# Designing a nanobody against a TetR-family regulator

A lone lysine supplies the only positive charge at the site studied here, among acidic, aliphatic and small residues on helices and nearby loops. The target is a probable transcriptional regulator of the TetR family, possibly one domain of it, and the binder is a 118-residue nanobody.

Target sequence: MKSTASTSDKILDIAQSLIVAGGYNGFSYADIADAIGIRKASIHHHFPTKAELVSVLVDRYTKQAAAGLQSLREQAASPADQLQFYIDYWRSCIENAAQPFCVCAMLASEMQMLPDEVASRVRAHFRNLAAWLTSVLQAGVEQGLFRLDRPEDQAQMLMASVHGAMLSARALGEPGLFIAVVGPEVAKLRAVTP

Starting nanobody: EVQLQASGGGLVQPGGSLRLSCAASGIILSEVPNSWYRQAPGKQREVVATILANGKAFYQDSVEGRFTISRDMAKNTVYLQMNSLKPEDTAVYFCNAIDFARGKERYWGQGTQVTVSS

The two are predicted to dock like this:
């Protein structure tokens, strides 16, 4: 394995793991310093405040997500395939314990306690995801792949189902619950051929 | 009750290998960062390796390329594979985890002695 991660990338990776485990208020620069073996002053050099650290973290997460979603669209995958890839991504993360929860969903549960700059970025992430889901659902309806009334409303329902399913899977210690919940919800969208 | 038990230490010649194990009960290791630390005689305890929930690992410069941290989720166990051991690696090795359910306490298992000498 050849990876030359910068110190700032290591800090962001550890912070993201800590947020998924315990939320925005569940970690400190001391926790990061201990995990990497550097001084807190070095972390402050890279990220003067926790709000700035988490803001950059959310920006990076959002950019990575947006790039992945754009790649699906550019590869000429059908709207049904795009939706299935999104569901399968989370299924894999949850069932393989690679990422049991979305970092932005975790932060959103703490929204009232977040600094404004972090909160605005979390909100933007949710808006971007909802917009993408809406566009995929709309395209699928236009192509006869999906049957549904209001793509914007269905996008919100699907996003809530995905986040709720990962919450339930975590709370009950049952990773398989994610697809057991989300799978039928996605299946209901399929157009029925008479 | 959280319990961490490090094992697998011993006496080995320079260039040799050892595999340390840290079995945990009372905490689920897959959902938190896990670290191995070491403390040589007369020195401060220092982090050697850390593994994140997503499997990404970080190493102290002096051990990178020689040590590998890993996890077995089914056994709730963290490992440290130590290759090409040097006398400078002689230390008591500890594993550590953060228990978010108990106010973010760090739990230290009993250490395991690693001695590298001819």
């Amino acid at each position: 394995m050849k990876s030359t991660a910068s110190t700032s990338d290591k800090i962001l990776d550890i912070a993201q793991s800590l947020i998924v485990a315990g939320g925005y208020n569940g970690f400190s620069y001391a926790d990061i310093a201990d995990a990497i073996g550097i001084r807190k002053a070095s972390i402050h050099h890279h990220f003067p405040t926790k709000a700035e650290l988490v803001s950059v973290l959310v920006d990076r997460y959002t950019k990575q997500a947006a790039a992945g979603l754009q790649s699906l669209r550019e590869q000429a995958a059908s709207p049904a395939d795009q939706l299935q890839f999104y569901i399968d991504y989370w299924r894999s993360c949850i069932e393989n314990a690679a990422q049991p929860f979305c970092v932005c969903a975790m932060l959103a549960s703490e929204m009232q306690m977040l600094p404004d700059e972090v909160a605005s970025r979390v909100r933007a992430h949710f808006r971007n995801l909802a917009a993408w889901l809406t566009s995929v659902l709309q395209a699928g309806v236009e192509q006869g792949l999906f049957r549904l009334d209001r793509p914007e409303d269905q996008a919100q329902m699907l996003m809530a189902s995905v986040h709720g399913a990962m919450l339930s899977a975590r709370a009950l210690g049952e990773p398989g619950l994610f697809i057991a919940v989300v799978g039928p919800e996605v299946a209901k969208l399929r157009a029925v051929t008479p | 009750e959280v319990q961490l038990q490090a094992s697998g230490g011993g006496l080995v010649q320079p260039g040799g290998s050892l595999r340390l194990s840290c079995a945990a009960s009372g905490i689920i290791l897959s959902e938190v960062p896990n670290s191995w630390y070491r403390q040589a005689p007369g020195k401060q305890r220092e982090v050697v390796a850390t593994i994140l929930a997503n499997g990404k690992a970080f190493y102290q410069d002096s051990v990178e390329g020689r040590f590998t941290i890993s996890r077995d989720m089914a056994k709730n166990t963290v490992y440290l594979q130590m290759n090409s051991l040097k006398p400078e690696d002689t230390a008591v090795y500890f594993c550590n985890a953060i228990d978010f359910a108990r106010g973010k306490e760090r739990y230290w298992g009993q250490g395991t002695q690693v001695t590298v000498s001819s």

All structures and binding changes are computed predictions, and none is measured. Residues are numbered sequentially along each chain, without an antibody numbering scheme. Each mutant is built from and compared with the parent, the best design so far.

## P33L

Binder P33 lies in CDR1. The starting design has no reliable pose, so we cannot assign this proline any contacts.

The P33L mutant is predicted to bind far better and becomes the parent. The leucine grazes target L18 and A35. Such light contact hardly explains the gain, so freeing the backbone from proline's ring may also help the loop fit.

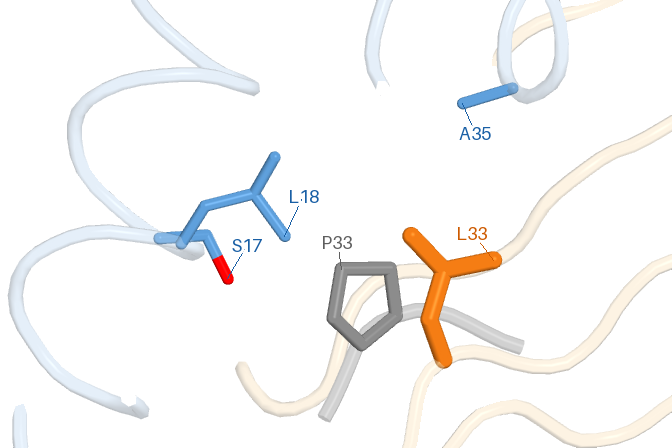
P33L near target S17, L18 and A35, with the old side chain gray, the new one orange and target residues blue. Each close-up shows one of several predicted models, with close polar atoms joined by dashes; some don't hold up in repeat predictions, and the text doesn't count them.

## L29F

Binder L29, also in CDR1, makes no consistent contact with the target.

L29F is expected to weaken binding and is dropped. The phenylalanine makes no lasting contact either, so the interface offers no direct explanation.

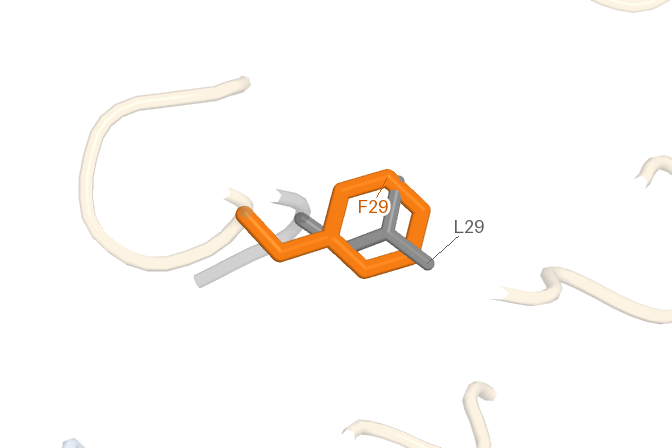
L29F, with no target residue close enough to draw.

## N34T

Binder N34 follows L33 in CDR1 and has no regular partner on the target.

The mutant behaves as an improved binder in the model, and N34T joins the parent. Threonine also stays clear of the target. Its branched side chain suits extended backbone, so it may steady the neighboring leucine indirectly.

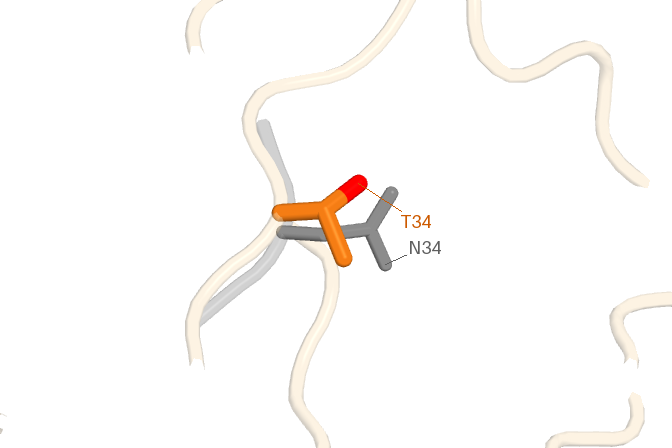
N34T, with no target residue in drawing range.

## F100A

Binder F100, in CDR3, rests against target L18 and D31.

With F100A, predicted binding weakens sharply, so phenylalanine stays. The alanine lies against target A21 and G26 instead. Elsewhere, binder L33 settles onto target A35, binder L52 meets target D13, and binder Y37 hydrogen-bonds to the backbone of target D34. These additions apparently cannot replace a large ring covering L18: new contacts need not mean a better interface.

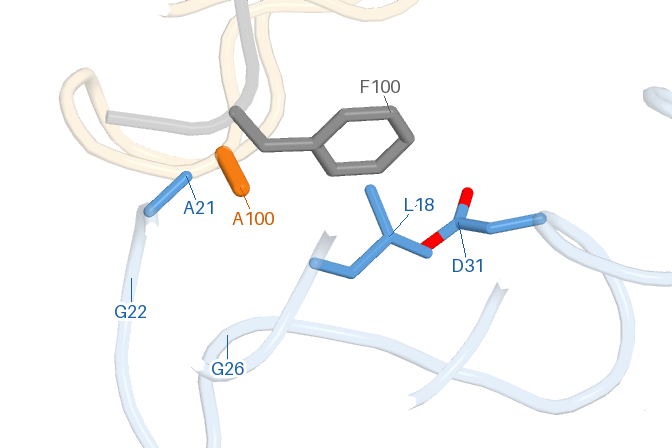
F100A with target L18, A21, G22, G26 and D31.

## A57T

Binder A57 sits in CDR2 without a stable target contact.

When A57T is introduced, computed binding holds about steady, and the parent is kept. Threonine finds no partner either, which probably explains why the extra bulk and hydroxyl matter so little.

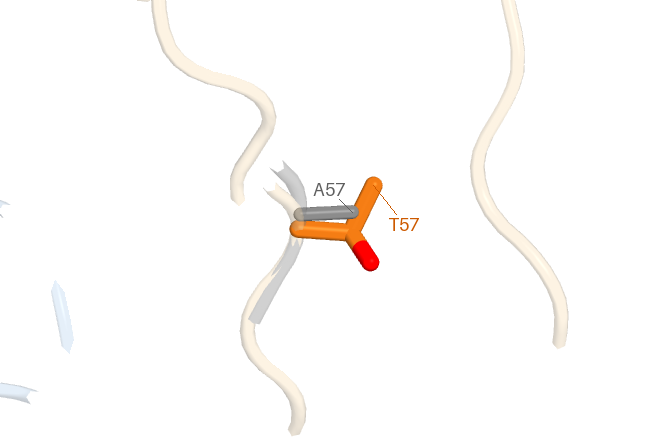
A57T, with no target residue near enough to show.

## L52R

Binder L52, in CDR2, lies against I14 and S17 on a target helix.

The prediction for L52R is much worse binding, and it is discarded. The model no longer finds a reliable pose. A long, charged side chain probably suits the hydrophobic surface of I14 poorly, even with the acidic target D13 nearby.

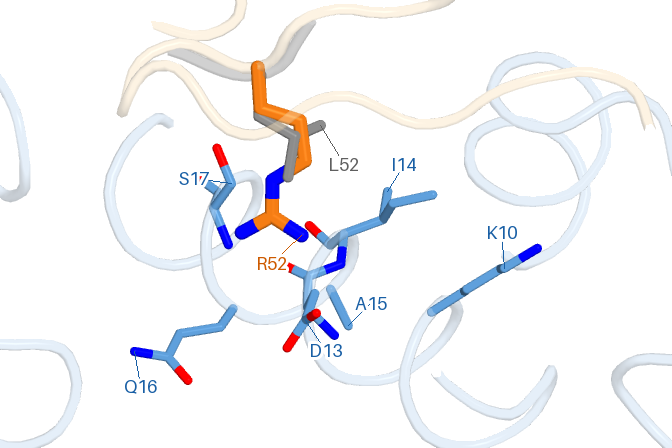
L52R laid onto the parent's pose, with target K10, D13, I14, A15, Q16 and S17.

## F58L

Binder F58, in CDR2, nestles against target K10, I14 and I36.

F58L is expected to weaken binding greatly and is not kept. The pose becomes uncertain. Leucine preserves hydrophobicity, so the likely loss is the broad, flat ring, which can span both isoleucines and the lysine's hydrocarbon stem.

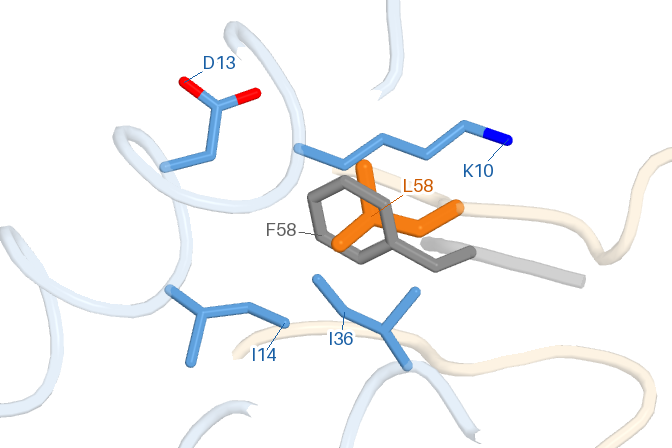
F58L with target K10, D13, I14 and I36.

## T50L

Binder T50, in CDR2, sits against target A35 and hydrogen-bonds to its backbone.

The mutant behaves as a severely compromised binder in the model, so threonine remains. No dependable pose emerges. Leucine has no hydroxyl to offer the target backbone, and its greater bulk may also crowd this close approach.

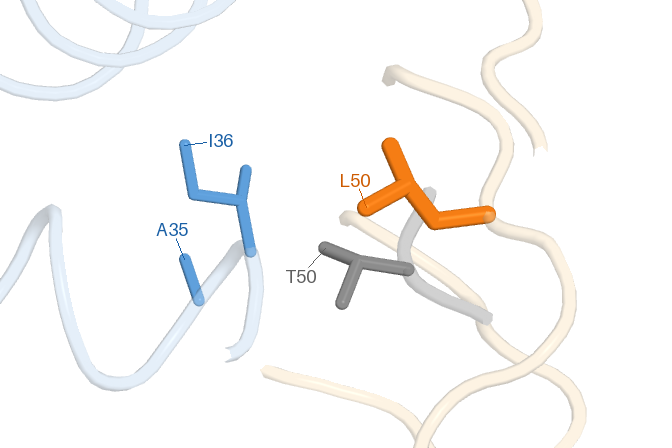
T50L with target A35 and I36.

## F58R

We return to binder F58 and its packing against target K10, I14 and I36.

With F58R, predicted binding falls steeply, and the parent stands. The model cannot place this mutant with confidence. Arginine would bring positive charge beside K10 and a polar tip to the isoleucines, both plausibly worse than a neutral ring.

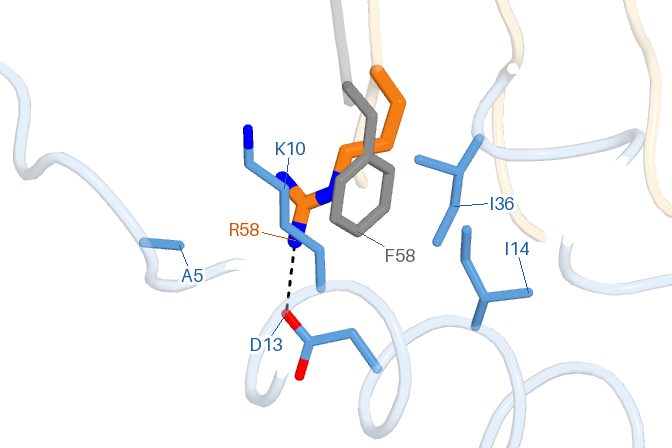
F58R with target A5, K10, D13, I14 and I36.

## F58H + F100L

Both binder phenylalanines change here: F58, which covers target K10, I14 and I36, and F100, which meets target L18 and D31.

When the pair is introduced, computed binding declines greatly, and neither mutation is kept. The pose shifts. Binder H58 touches target K10 and hydrogen-bonds to D13, leaving the isoleucines, while binder L100 lies on target S17 and L18.

Binder T50 loses its packing and hydrogen bond with target A35. Binder L52 gains contact with target D13, and the backbone of binder Y59 bonds to target K10, but binder K56 approaches the like-charged target R60. Lost hydrophobic cover and charge repulsion may outweigh the new bonds, though we cannot apportion the effect between the mutations.

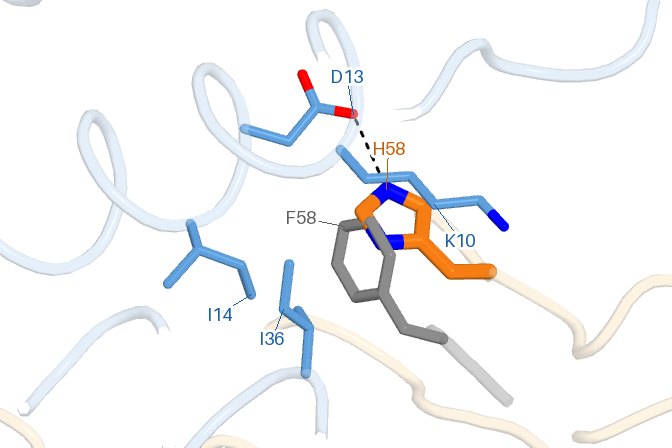
F58H in the double mutant, with target K10, D13, I14 and I36.

## L33I

Binder L33 makes only glancing contact with target L18 and A35.

The L33I mutant is predicted to bind far worse, so leucine stays. Isoleucine presses against L18 but no longer reaches A35. Since the two side chains are isomers, shape is the likely cause: branching next to the backbone may change both reach and loop conformation.

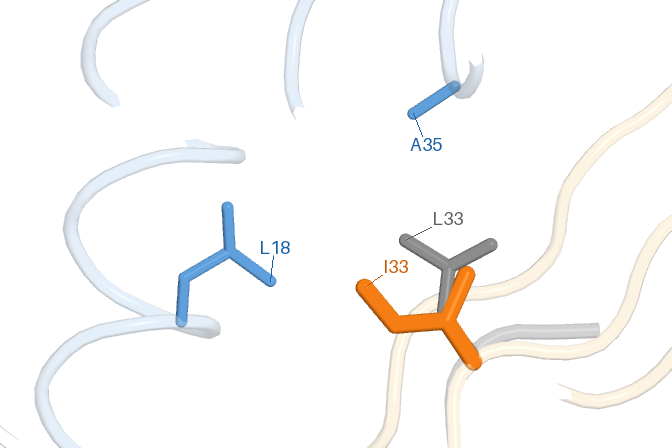
L33I with target L18 and A35.

## L52M + A101V

Binder L52 contacts target I14 and S17, while binder A101, in CDR3, just brushes target A21.

Together these mutations are expected to weaken binding drastically, and both are dropped. No trustworthy pose remains. Flexible methionine may fit the helix less snugly, or valine may crowd A21, but this mutant cannot separate the two.

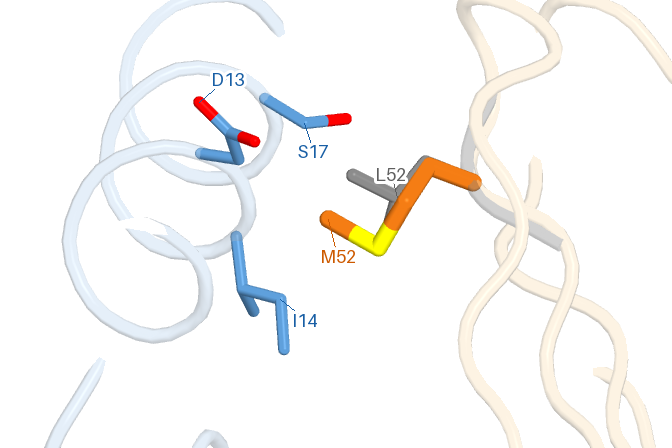
L52M in the double mutant, laid onto the parent's pose, with target D13, I14 and S17.

## N54S

Binder N54, in CDR2, leans on A98 in a target loop.

The mutant behaves as a much poorer binder in the model, and asparagine is retained. Serine only skims target S17, A97 and A98. It may be too short to keep firm contact, or it may support the CDR2 turn less well.

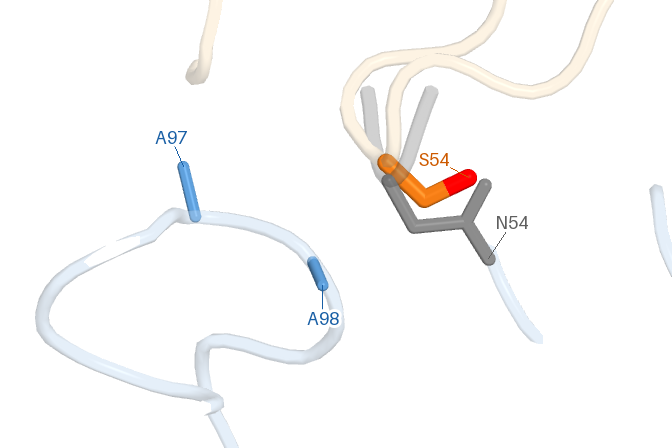
N54S with target A97 and A98.

## A101S

Binder A101 is only lightly in contact with target A21.

With A101S, predicted binding is essentially unchanged, and the parent keeps alanine. Serine makes the same faint contact, suggesting that this peripheral position tolerates a small polar group.

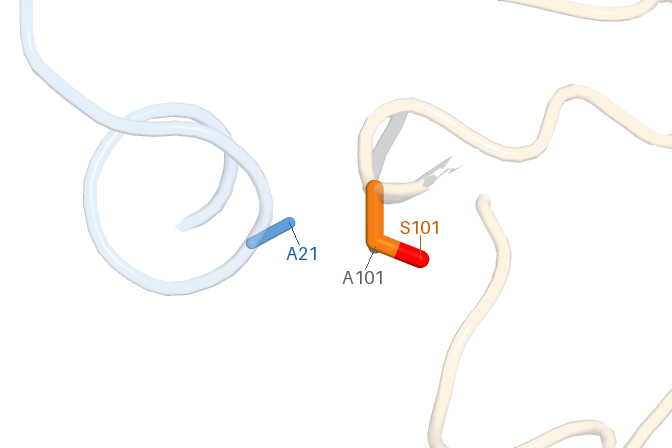
A101S with target A21.

## L29F + I98V

Neither binder L29 in CDR1 nor binder I98 in CDR3 has a persistent target contact.

When both mutations are introduced, computed binding improves, and this mutant becomes the parent. Neither new side chain engages the target, so contacts do not explain the gain. L29F alone was unfavorable, but in a parent lacking N34T, and I98V is never tested alone. We can credit only the pair.

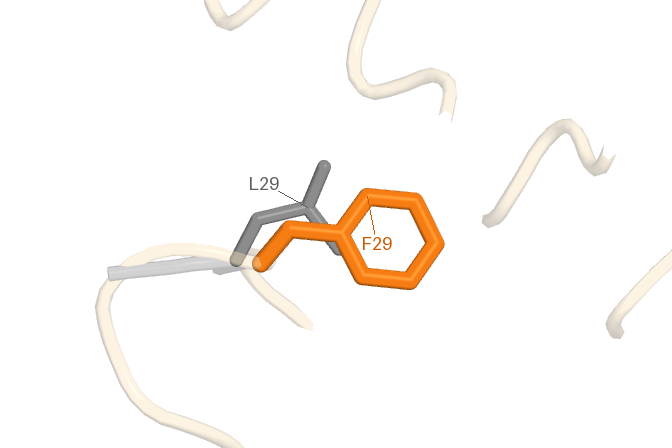
L29F in the double mutant, with no target residue close enough to draw.

## The resulting design

The best design carries L29F + P33L + N34T + I98V. It is predicted to bind far better than the starting nanobody, with moderate confidence in the modelled interface.

Final nanobody: EVQLQASGGGLVQPGGSLRLSCAASGIIFSEVLTSWYRQAPGKQREVVATILANGKAFYQDSVEGRFTISRDMAKNTVYLQMNSLKPEDTAVYFCNAVDFARGKERYWGQGTQVTVSS

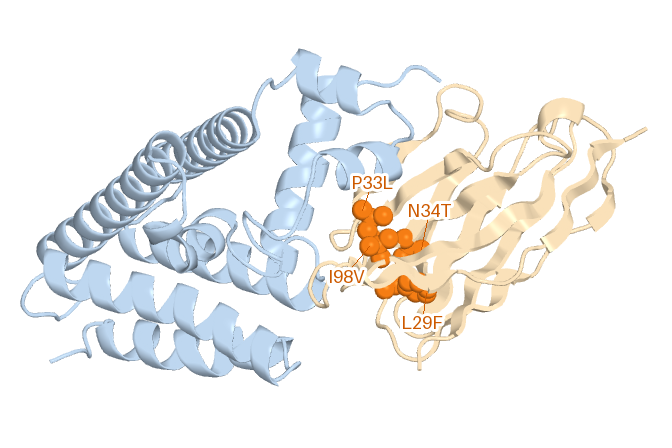
The final complex, with the target pale blue, the binder pale orange and side chains that differ from the start as orange spheres.

## What this target wants from a binder

The predictions favor closely fitted hydrophobic cover on the target's helices. That means phenylalanine at binder 58 over target K10, I14 and I36, and another at binder 100 against target L18 and D31. Leucine is favored at binder 52, on target I14 and S17, and at binder 33, on target A35. Threonine at binder 50 supplies a hydrogen bond to the backbone of target A35, and asparagine at binder 54 meets target A98.

In the final model, binder framework V47 also rests on target I36, and binder K56, K104 and R106 form salt bridges with target D13, D31 and D34, respectively. No mutant tests these positions.

The predictions argue against shrinking either phenylalanine, placing arginine at binder 52 or 58, or putting leucine at 50. Even the conservative L33I and N54S are costly in the model. Binder 57 and 101 tolerate the small polar residues tried, while mutations without target contacts can still matter and are best judged in the parent that will carry them.